User: The target is the DUF4352 domain-containing protein from Mycolicibacter longobardus.

Target sequence: MNTGEAEAGPASPTVGSEGGFPDLNPVVGHGQTTGAGATITPHSFEYPTNRSPDFPAEKGQWAVLDGELCAGSEPINKTGYGFSLVDAEHHEYKPFDSSRPPFSPSITGTGTLLPSECTRGLVAFDVPQGTNIVFVRWEYPGDGGPLRWAVS

Starting minibinder: SILASYKKSIKNYIKALEKYPGLQEFAKELMENLDKANDLEDLIKLLEKVMENPEFQKERKKYSKDGEASKIISSLEDALISIQVQKRRLSQ

Computed backbone of the complex, before any changes:
């Protein structure tokens, strides 16, 4: 089955979770709306990644998230730094923080998205070998709490 | 075991919740049922029951600006999605 790509703008929760409540924890690939009205979509997550980095990970190997940020009716800051990864042992991994990102195009820069504008790009994480990543998290002040996506 | 590890983490979060008026009742419910859980599905059902309870949601909103309380509740939410992922992977 070809993927159902997330639409630009706010997305309704997708039904598909076994026996659960689908609105609580969607899988990677689905958009979610922040309390501030922005739509955040991690389209895919690769760990390990088959993408060719501009340079190797310093501590482990690269995990790569293809993320999209869309403003709603209010402007938002344009940054992939709101994403993080969480492993099965409760450790959080923040985006690789560098003026030279290992993959392009990158959304880990700063800036403002005007209403209805979207940006899409890659976020890299330097993750130790053998780490069991279980979900992707988005968190920013003013968003009304974190958003989470299961990594299948 | 994965089950024992999650139970240990959840117990710590429950103990941290007990000091917040209005949330104590839910911490007690969690604690009473945690030891009875025999698999990951039991843990999922237990956490979902509490998180989906309108009275729990009403009480947590009273603490929405309390950073410490919010972090504890967020840790329980993190545990729920983590357990869901692990259960799905073990079923494949």
């Amino acid at each position: 089955m070809n993927t159902g790509e997330a639409e630009a703008g706010p997305a309704s929760p997708t039904v598909g979770s076994e026996g659960g409540f689908p609105d609580l924890n969607p899988v990677v690939g689905h958009g979610q709306t922040t309390g501030a009205g922005a739509t955040i979509t991690p389209h895919s997550f690769e760990y390990p990644t088959n993408r060719s980095p501009d340079f190797p990970a310093e501590k482990g190997q690269w995990a790569v998230l293809d993320g999209e940020l869309c403003a709603g009716s209010e402007p938002i800051n344009k940054t992939g730094y709101g994403f993080s990864l969480v492993d099965a042992e409760h450790h959080e991994y923040k985006p690789f923080d560098s003026s030279r990102p290992p993959f392009s195009p990158s959304i880990t820069g700063t800036g403002t998205l005007l209403p209805s504008e979207c940006t899409r790009g890659l976020v890299a994480f330097d993750v130790p070998q053998g780490t069991n990543i279980v979900f992707v998290r988005w968190e920013y002040p003013g968003d009304g709490g974190p958003l989470r996506w299961a990594v299948s | 075991s994965i089950l024992a590890s999650y139970k240990k983490s959840i117990k710590n979060y429950i103990k941290a919740l007990e000091k917040y008026p209005g949330l104590q009742e839910f911490a007690k419910e969690l604690m009473e049922n945690l030891d009875k859980a025999n698999d990951l599905e039991d843990l999922i059902k237990l956490l979902e029951k509490v998180m989906e309870n309108p009275e729990f949601q009403k009480e947590r909103k009273k603490y929405s600006k309390d950073g410490e309380a919010s972090k504890i509740i967020s840790s329980l939410e993190d545990a729920l999605i983590s357990i869901q992922v692990q259960k799905r992977r073990l079923s494949q």

Advisor: All structures and binding changes discussed here are computed predictions, not measurements.

User: Binder E48 grazes target G20, and binder Q84 hydrogen-bonds to target N25. Is E48Q/Q84L predicted to bind more tightly or more loosely than the starting design?

Advisor: Much more loosely. Q48 has no lasting contact, and L84 rests on target L24 in place of the hydrogen bond. The binder shifts, its S9 leaving target H90 and its I81 leaving target N25. These losses may explain the decline, but neither mutation can be singled out.

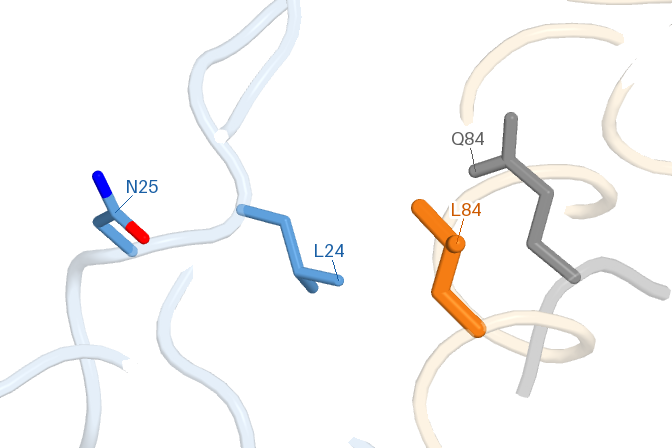
Q84L beside target L24 and N25, with the old side chain gray, the new one orange and target residues blue. Only one of the repeated predictions is pictured each time, with dashes for its possible hydrogen bonds; the discussion ignores those that don't recur across predictions.

User: Binder D78 lies against target F135 and forms salt bridges with target R137 and R148. Is D78L an improvement?

Advisor: No, a large predicted regression, with no reliable placement of the binder. Leucine could suit the aromatic ring, but it cannot balance the arginines, so the negative charge probably matters.

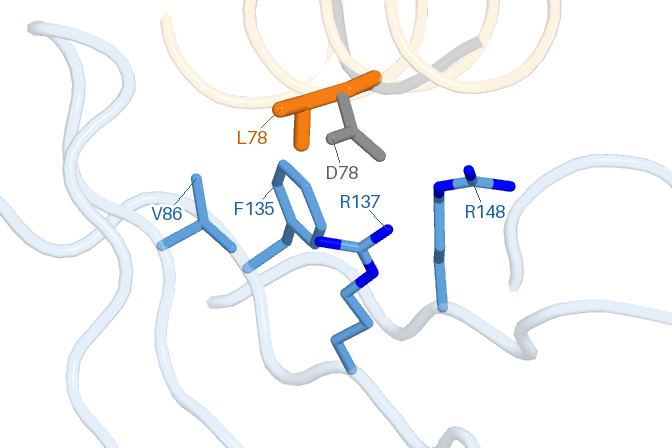
D78L overlaid on the earlier design's position, near target F135, R137 and R148.

User: Binder Q86 hydrogen-bonds to target N132 and touches target V134. Would you keep Q86K or drop it?

Advisor: Drop it; predicted binding suffers badly, and the binder's position becomes uncertain. An amide can both donate and accept hydrogen bonds, while lysine only donates and adds a charge, which may suit this spot poorly.

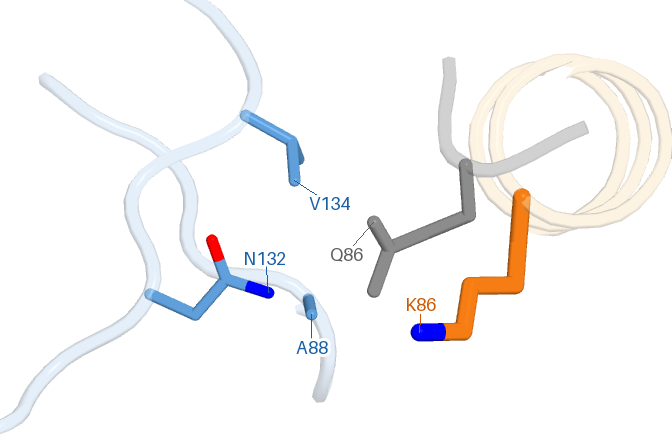
Q86K near target A88, N132 and V134.

User: Binder S74 hydrogen-bonds to target R137 and R148, and its backbone also bonds to R148. What would you anticipate from S74V?

Advisor: A steep decline in predicted binding. V74 keeps the backbone bond and touches target P146, but has no hydroxyl for the arginines, a likely cause. Binder E48 and L80 reach target F21, yet binder I81 loses target W149 and A150, and binder Q86 loses its bond to target N132.

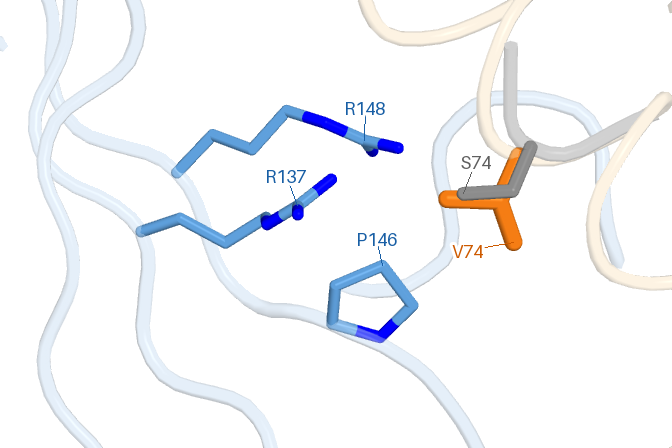
S74V near target R137, P146 and R148.

User: Binder V85 sits against target V134 and A150. Does V85I make the binder less sticky?

Advisor: Yes, far less sticky in the prediction. I85 keeps both partners and adds target F135, but binder I81 parts from target W149 and A150, and binder Q86 no longer bonds to target N132. Even one extra methyl group seems enough to unseat its neighbors.

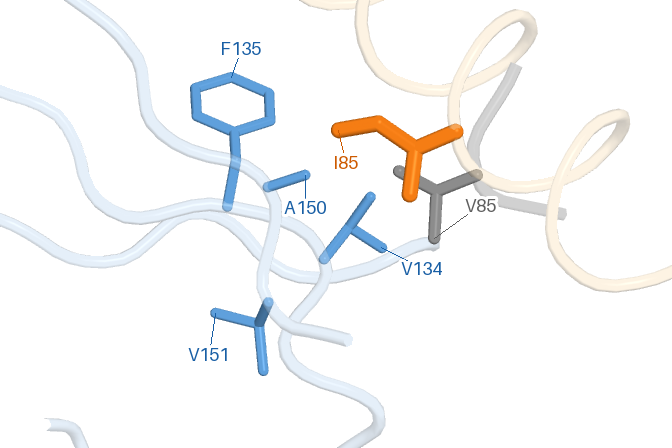
V85I among target V134, F135, A150 and V151.

User: Binder E77 forms a salt bridge with target R148, and binder I81 nestles among target N25, F135, R148, W149 and A150. What's E77Y/I81S likely to do to binding?

Advisor: It is expected to diminish it. The binder moves, with Y77 touching target V15, and S81 keeping only target F135 and a backbone bond to target N25. Binder E48 and L80 gain target F21, while binder Q86 loses its hydrogen bond. Losing hydrophobic bulk at 81 is a plausible cause, though this candidate does not isolate it.

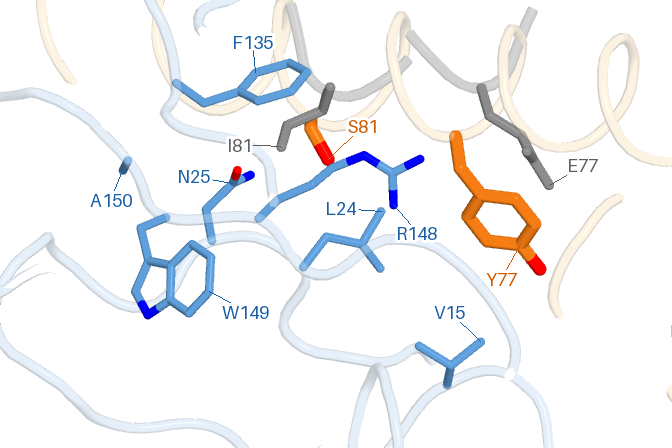
E77Y/I81S with target V15, N25, F135, R148, W149 and A150.

User: Binder Y6 leans on target H90. Binder R89 hydrogen-bonds to target N132 and the backbone of target I133 and V151. Does Y6R/R89V bind more tightly or more loosely than the best design so far?

Advisor: Much more loosely, by prediction, and no dependable arrangement emerges. Valine's side chain cannot replace arginine's hydrogen bonds, although removing the ring at binder position 6 could also contribute.

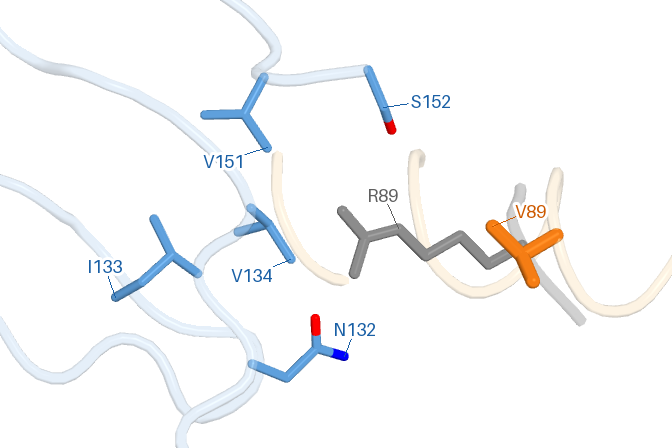
R89V near target N132, I133, V134 and V151.

User: Binder D78 pairs with the target arginines, while binder S82 only brushes target A88, V134 and F135. Does D78M/S82T improve binding?

Advisor: No, computed binding falls sharply, and the new contacts cannot be trusted. As with D78L, the lost carboxylate is a likely cause. The effect of S82T alone remains unknown.

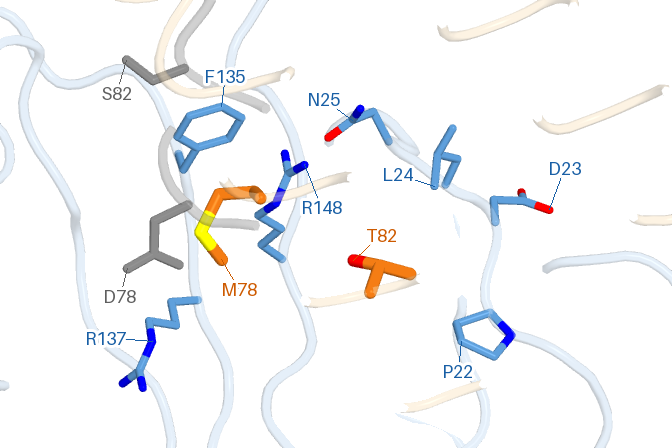
D78M/S82T with target residues including F135, R137 and R148.

User: Binder E48 has only its faint contact with target G20. Keep E48K or drop it?

Advisor: Either way; predicted binding hardly shifts. K48 forms a salt bridge with target D23, but ion pairs at an interface's rim often gain little over contact with water, which may apply here. The starting sequence remains the best design so far.

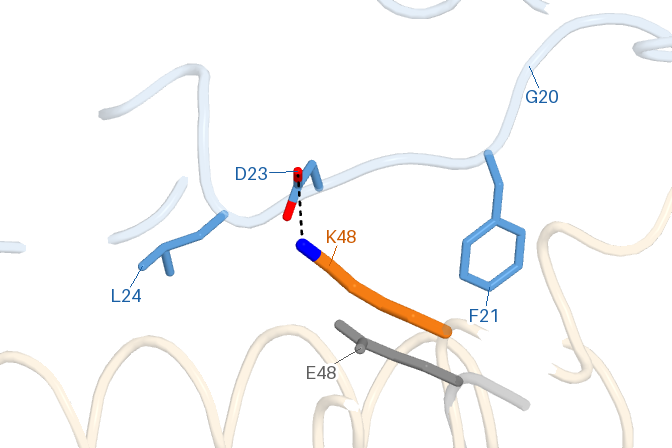
E48K near target G20, F21, D23 and L24.

User: Binder Q84 bonds to target N25, and binder R89 to target N132, I133 and V151. What would you anticipate from Q84R/R89K?

Advisor: A large predicted decline, leaving the binder without a well-defined position. Lysine preserves the charge at 89 but lacks arginine's flat group that donates hydrogen bonds in several directions. That may be the problem, though Q84R could share the blame.

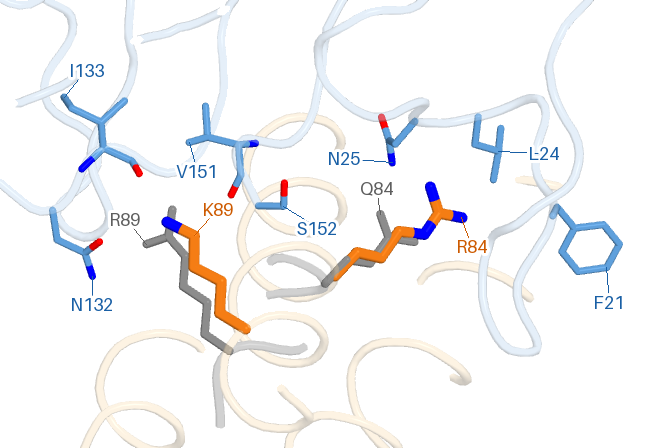
Q84R/R89K overlaid on the earlier design's position, with target N25, N132, I133 and V151.

User: S74A/R89K changes the binder serine that bonds to target R137 and R148, along with that same binder arginine. Does it become less sticky?

Advisor: Yes, it is predicted to be much less sticky, and how it would sit is unclear. Both mutations remove hydrogen-bonding groups, so either or both could be responsible.

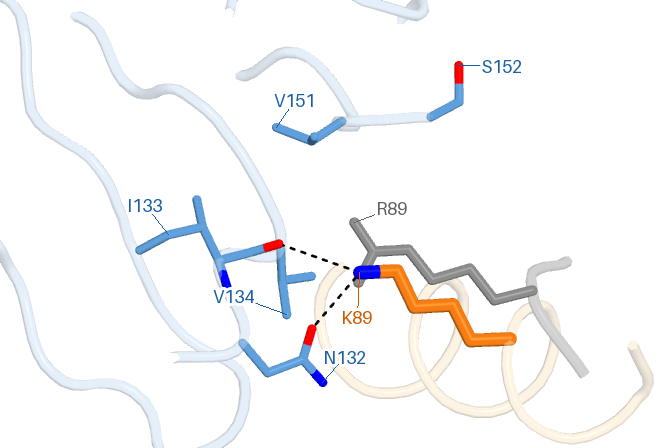
R89K near target N132, I133, V151 and S152.

User: What's R89I alone likely to do, given the arginine's bonds to target N132, I133 and V151?

Advisor: Likely diminish binding greatly, with no convincing complex predicted. This candidate isolates binder position 89, and suggests that these target loops need a long hydrogen-bond donor, which a branched hydrocarbon cannot imitate.

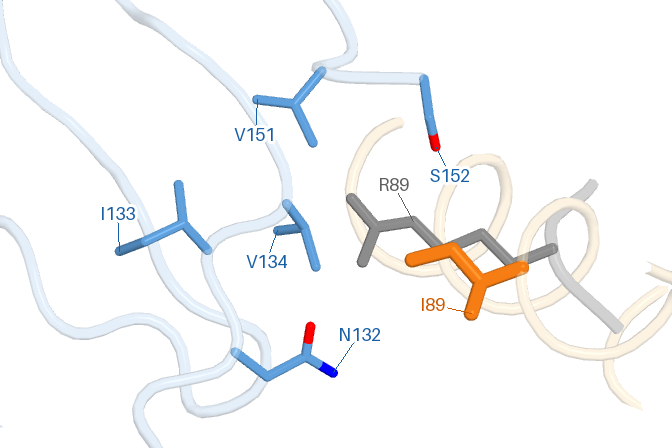
R89I near target N132, I133, V134 and V151.

User: Binder Y6 rests against target H90. Is binding tighter or looser with Y6H?

Advisor: Far looser, as modelled. H6 touches and hydrogen-bonds to target H90. The binder shifts, so its Y13 also bonds to H90 and its R89 meets target V134, while its S9 loses H90 and its I81 loses target W149. These mixed changes do not clearly explain so large a drop.

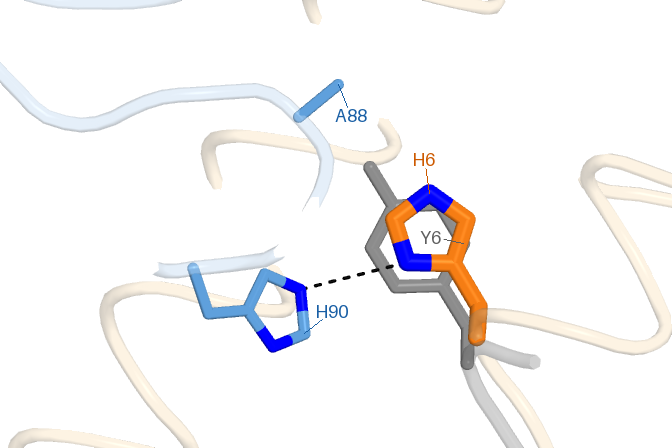
Y6H beside target A88 and H90.

User: Binder S82 makes only glancing contact with target A88, V134 and F135. Is S82I an improvement?

Advisor: Yes, a predicted improvement. I82 fits against target A88, H90, V134 and F135, probably filling a largely hydrophobic space that serine leaves open. The binder resettles: its Y6 and S9 leave target H90, its Y13 touches and bonds to H90, and Y6 bonds to the backbone of target A88. This becomes the best design so far, and S82I carries forward.

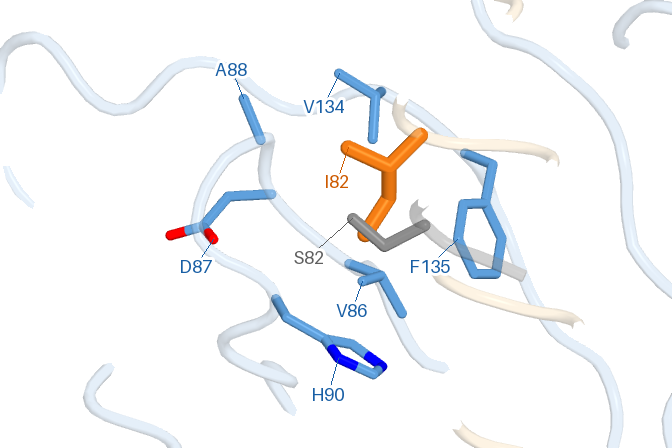
S82I among target A88, H90, V134 and F135.

User: With binder I82 now against those target residues, would you keep or drop I82L?

Advisor: Drop it; predicted binding suffers greatly. L82 retains target H90, V134 and F135 but misses A88. As the binder moves, its Y6 and Q86 also lose target A88, and its V85 loses target A150. Leucine matches isoleucine in size but branches farther from the backbone, so shape appears to matter as well as hydrophobicity. I82 stays.

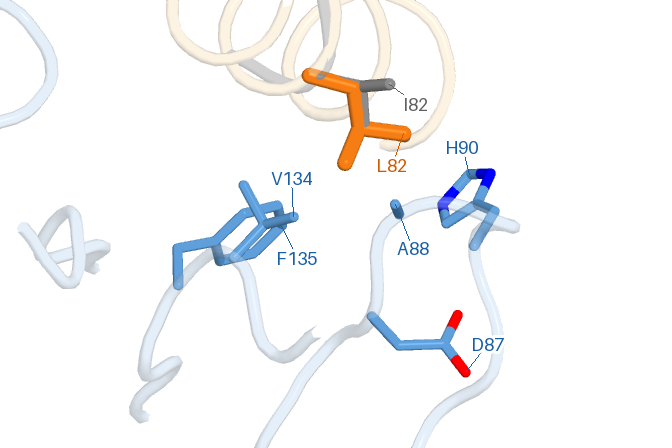
I82L near target A88, H90, V134 and F135, with the old binder overlaid on the new position.

User: Binder E77 has its salt bridge to target R148, and binder L80 has no consistent partner. What would you anticipate from E77K/L80F?

Advisor: Essentially no change in predicted binding. K77 lies against target F21 and R148, despite the arginine's like charge, and F80 meets target L24. The binder shifts, and its E52 loses target F21. The salt bridge may be dispensable, or the new packing may offset its loss. Neither mutation carries forward.

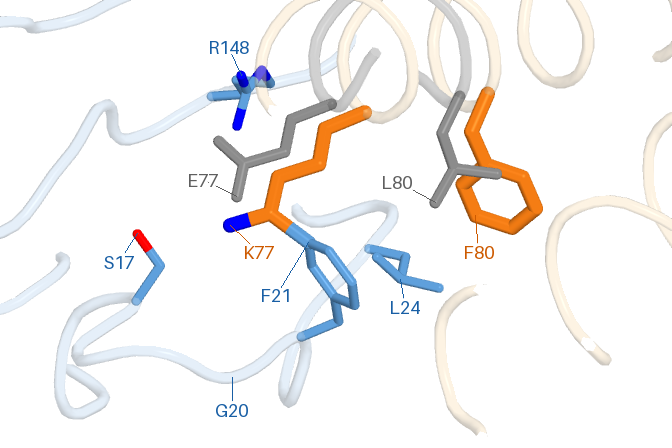
E77K/L80F near target F21, L24 and R148.

User: In the best design so far, binder I81 touches target N25, F135 and R148, while binder Q84 just skims target L24. Does I81M/Q84K make the binder less sticky?

Advisor: No, it is predicted to become stickier, and both mutations are kept. M81 holds the same partners and adds target L24, W149 and A150, while K84 makes no persistent contact. The binder adjusts, bringing its I82 onto target V86. Flexible methionine may follow this surface better, but the gain cannot be assigned to either mutation alone.

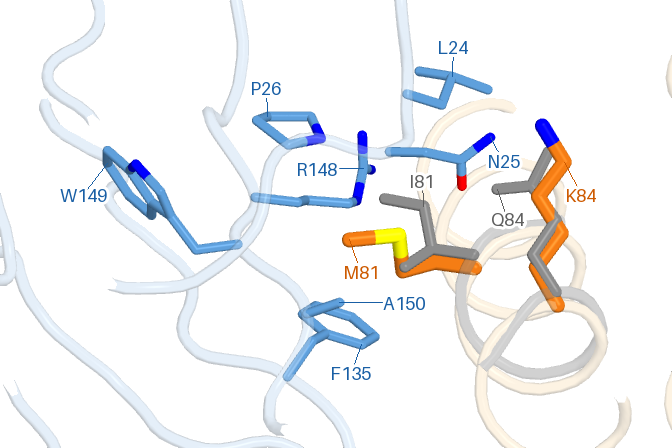
I81M/Q84K with target L24, N25, F135, R148, W149 and A150.

User: Which design is best overall?

Advisor: The one carrying I81M/S82I/Q84K. It is predicted to bind better than the start, and its interface is modelled with confidence.

Final sequence: SILASYKKSIKNYIKALEKYPGLQEFAKELMENLDKANDLEDLIKLLEKVMENPEFQKERKKYSKDGEASKIISSLEDALMIIKVQKRRLSQ

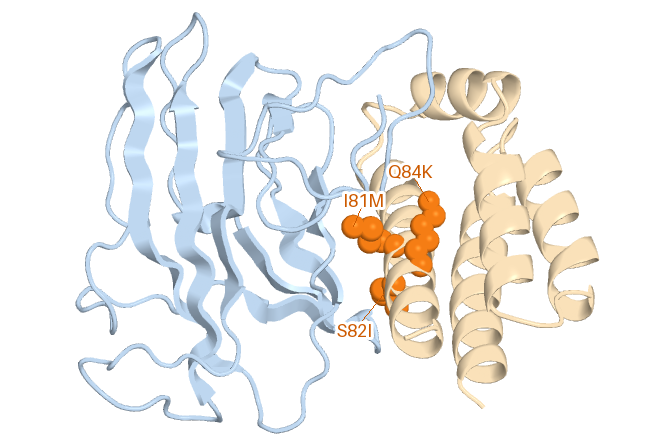
The whole final complex, with the target pale blue, the binder pale orange and side chains that differ from the start as orange spheres.

User: What does this target want from a binder?

Advisor: The predictions favor a helix with a hydrophobic middle and polar anchors at both ends. In the middle, binder M81, I82 and V85 cover the target surface around V134, F135 and A150. The favored set is a long nonpolar side chain at 81, isoleucine at 82 and compact valine at 85.

At one end, a small hydroxyl at binder 74 and a carboxylate at 78 meet the target's R137 and R148 patch. At the other, binder Q86 and R89 bond to target N132, with the arginine also reaching the backbone of target I133 and V151. From another helix, binder Y6 and Y13 engage target A88 and H90.

Binder positions 48, 77, 80 and 84 look more tolerant, though most of that evidence comes from paired mutations. The predictions argue against making the polar anchors hydrophobic, or placing lysine at 86 or histidine at 6. They also warn against assuming that similar side chains are interchangeable in the middle, where both V85I and I82L sharply weaken computed binding.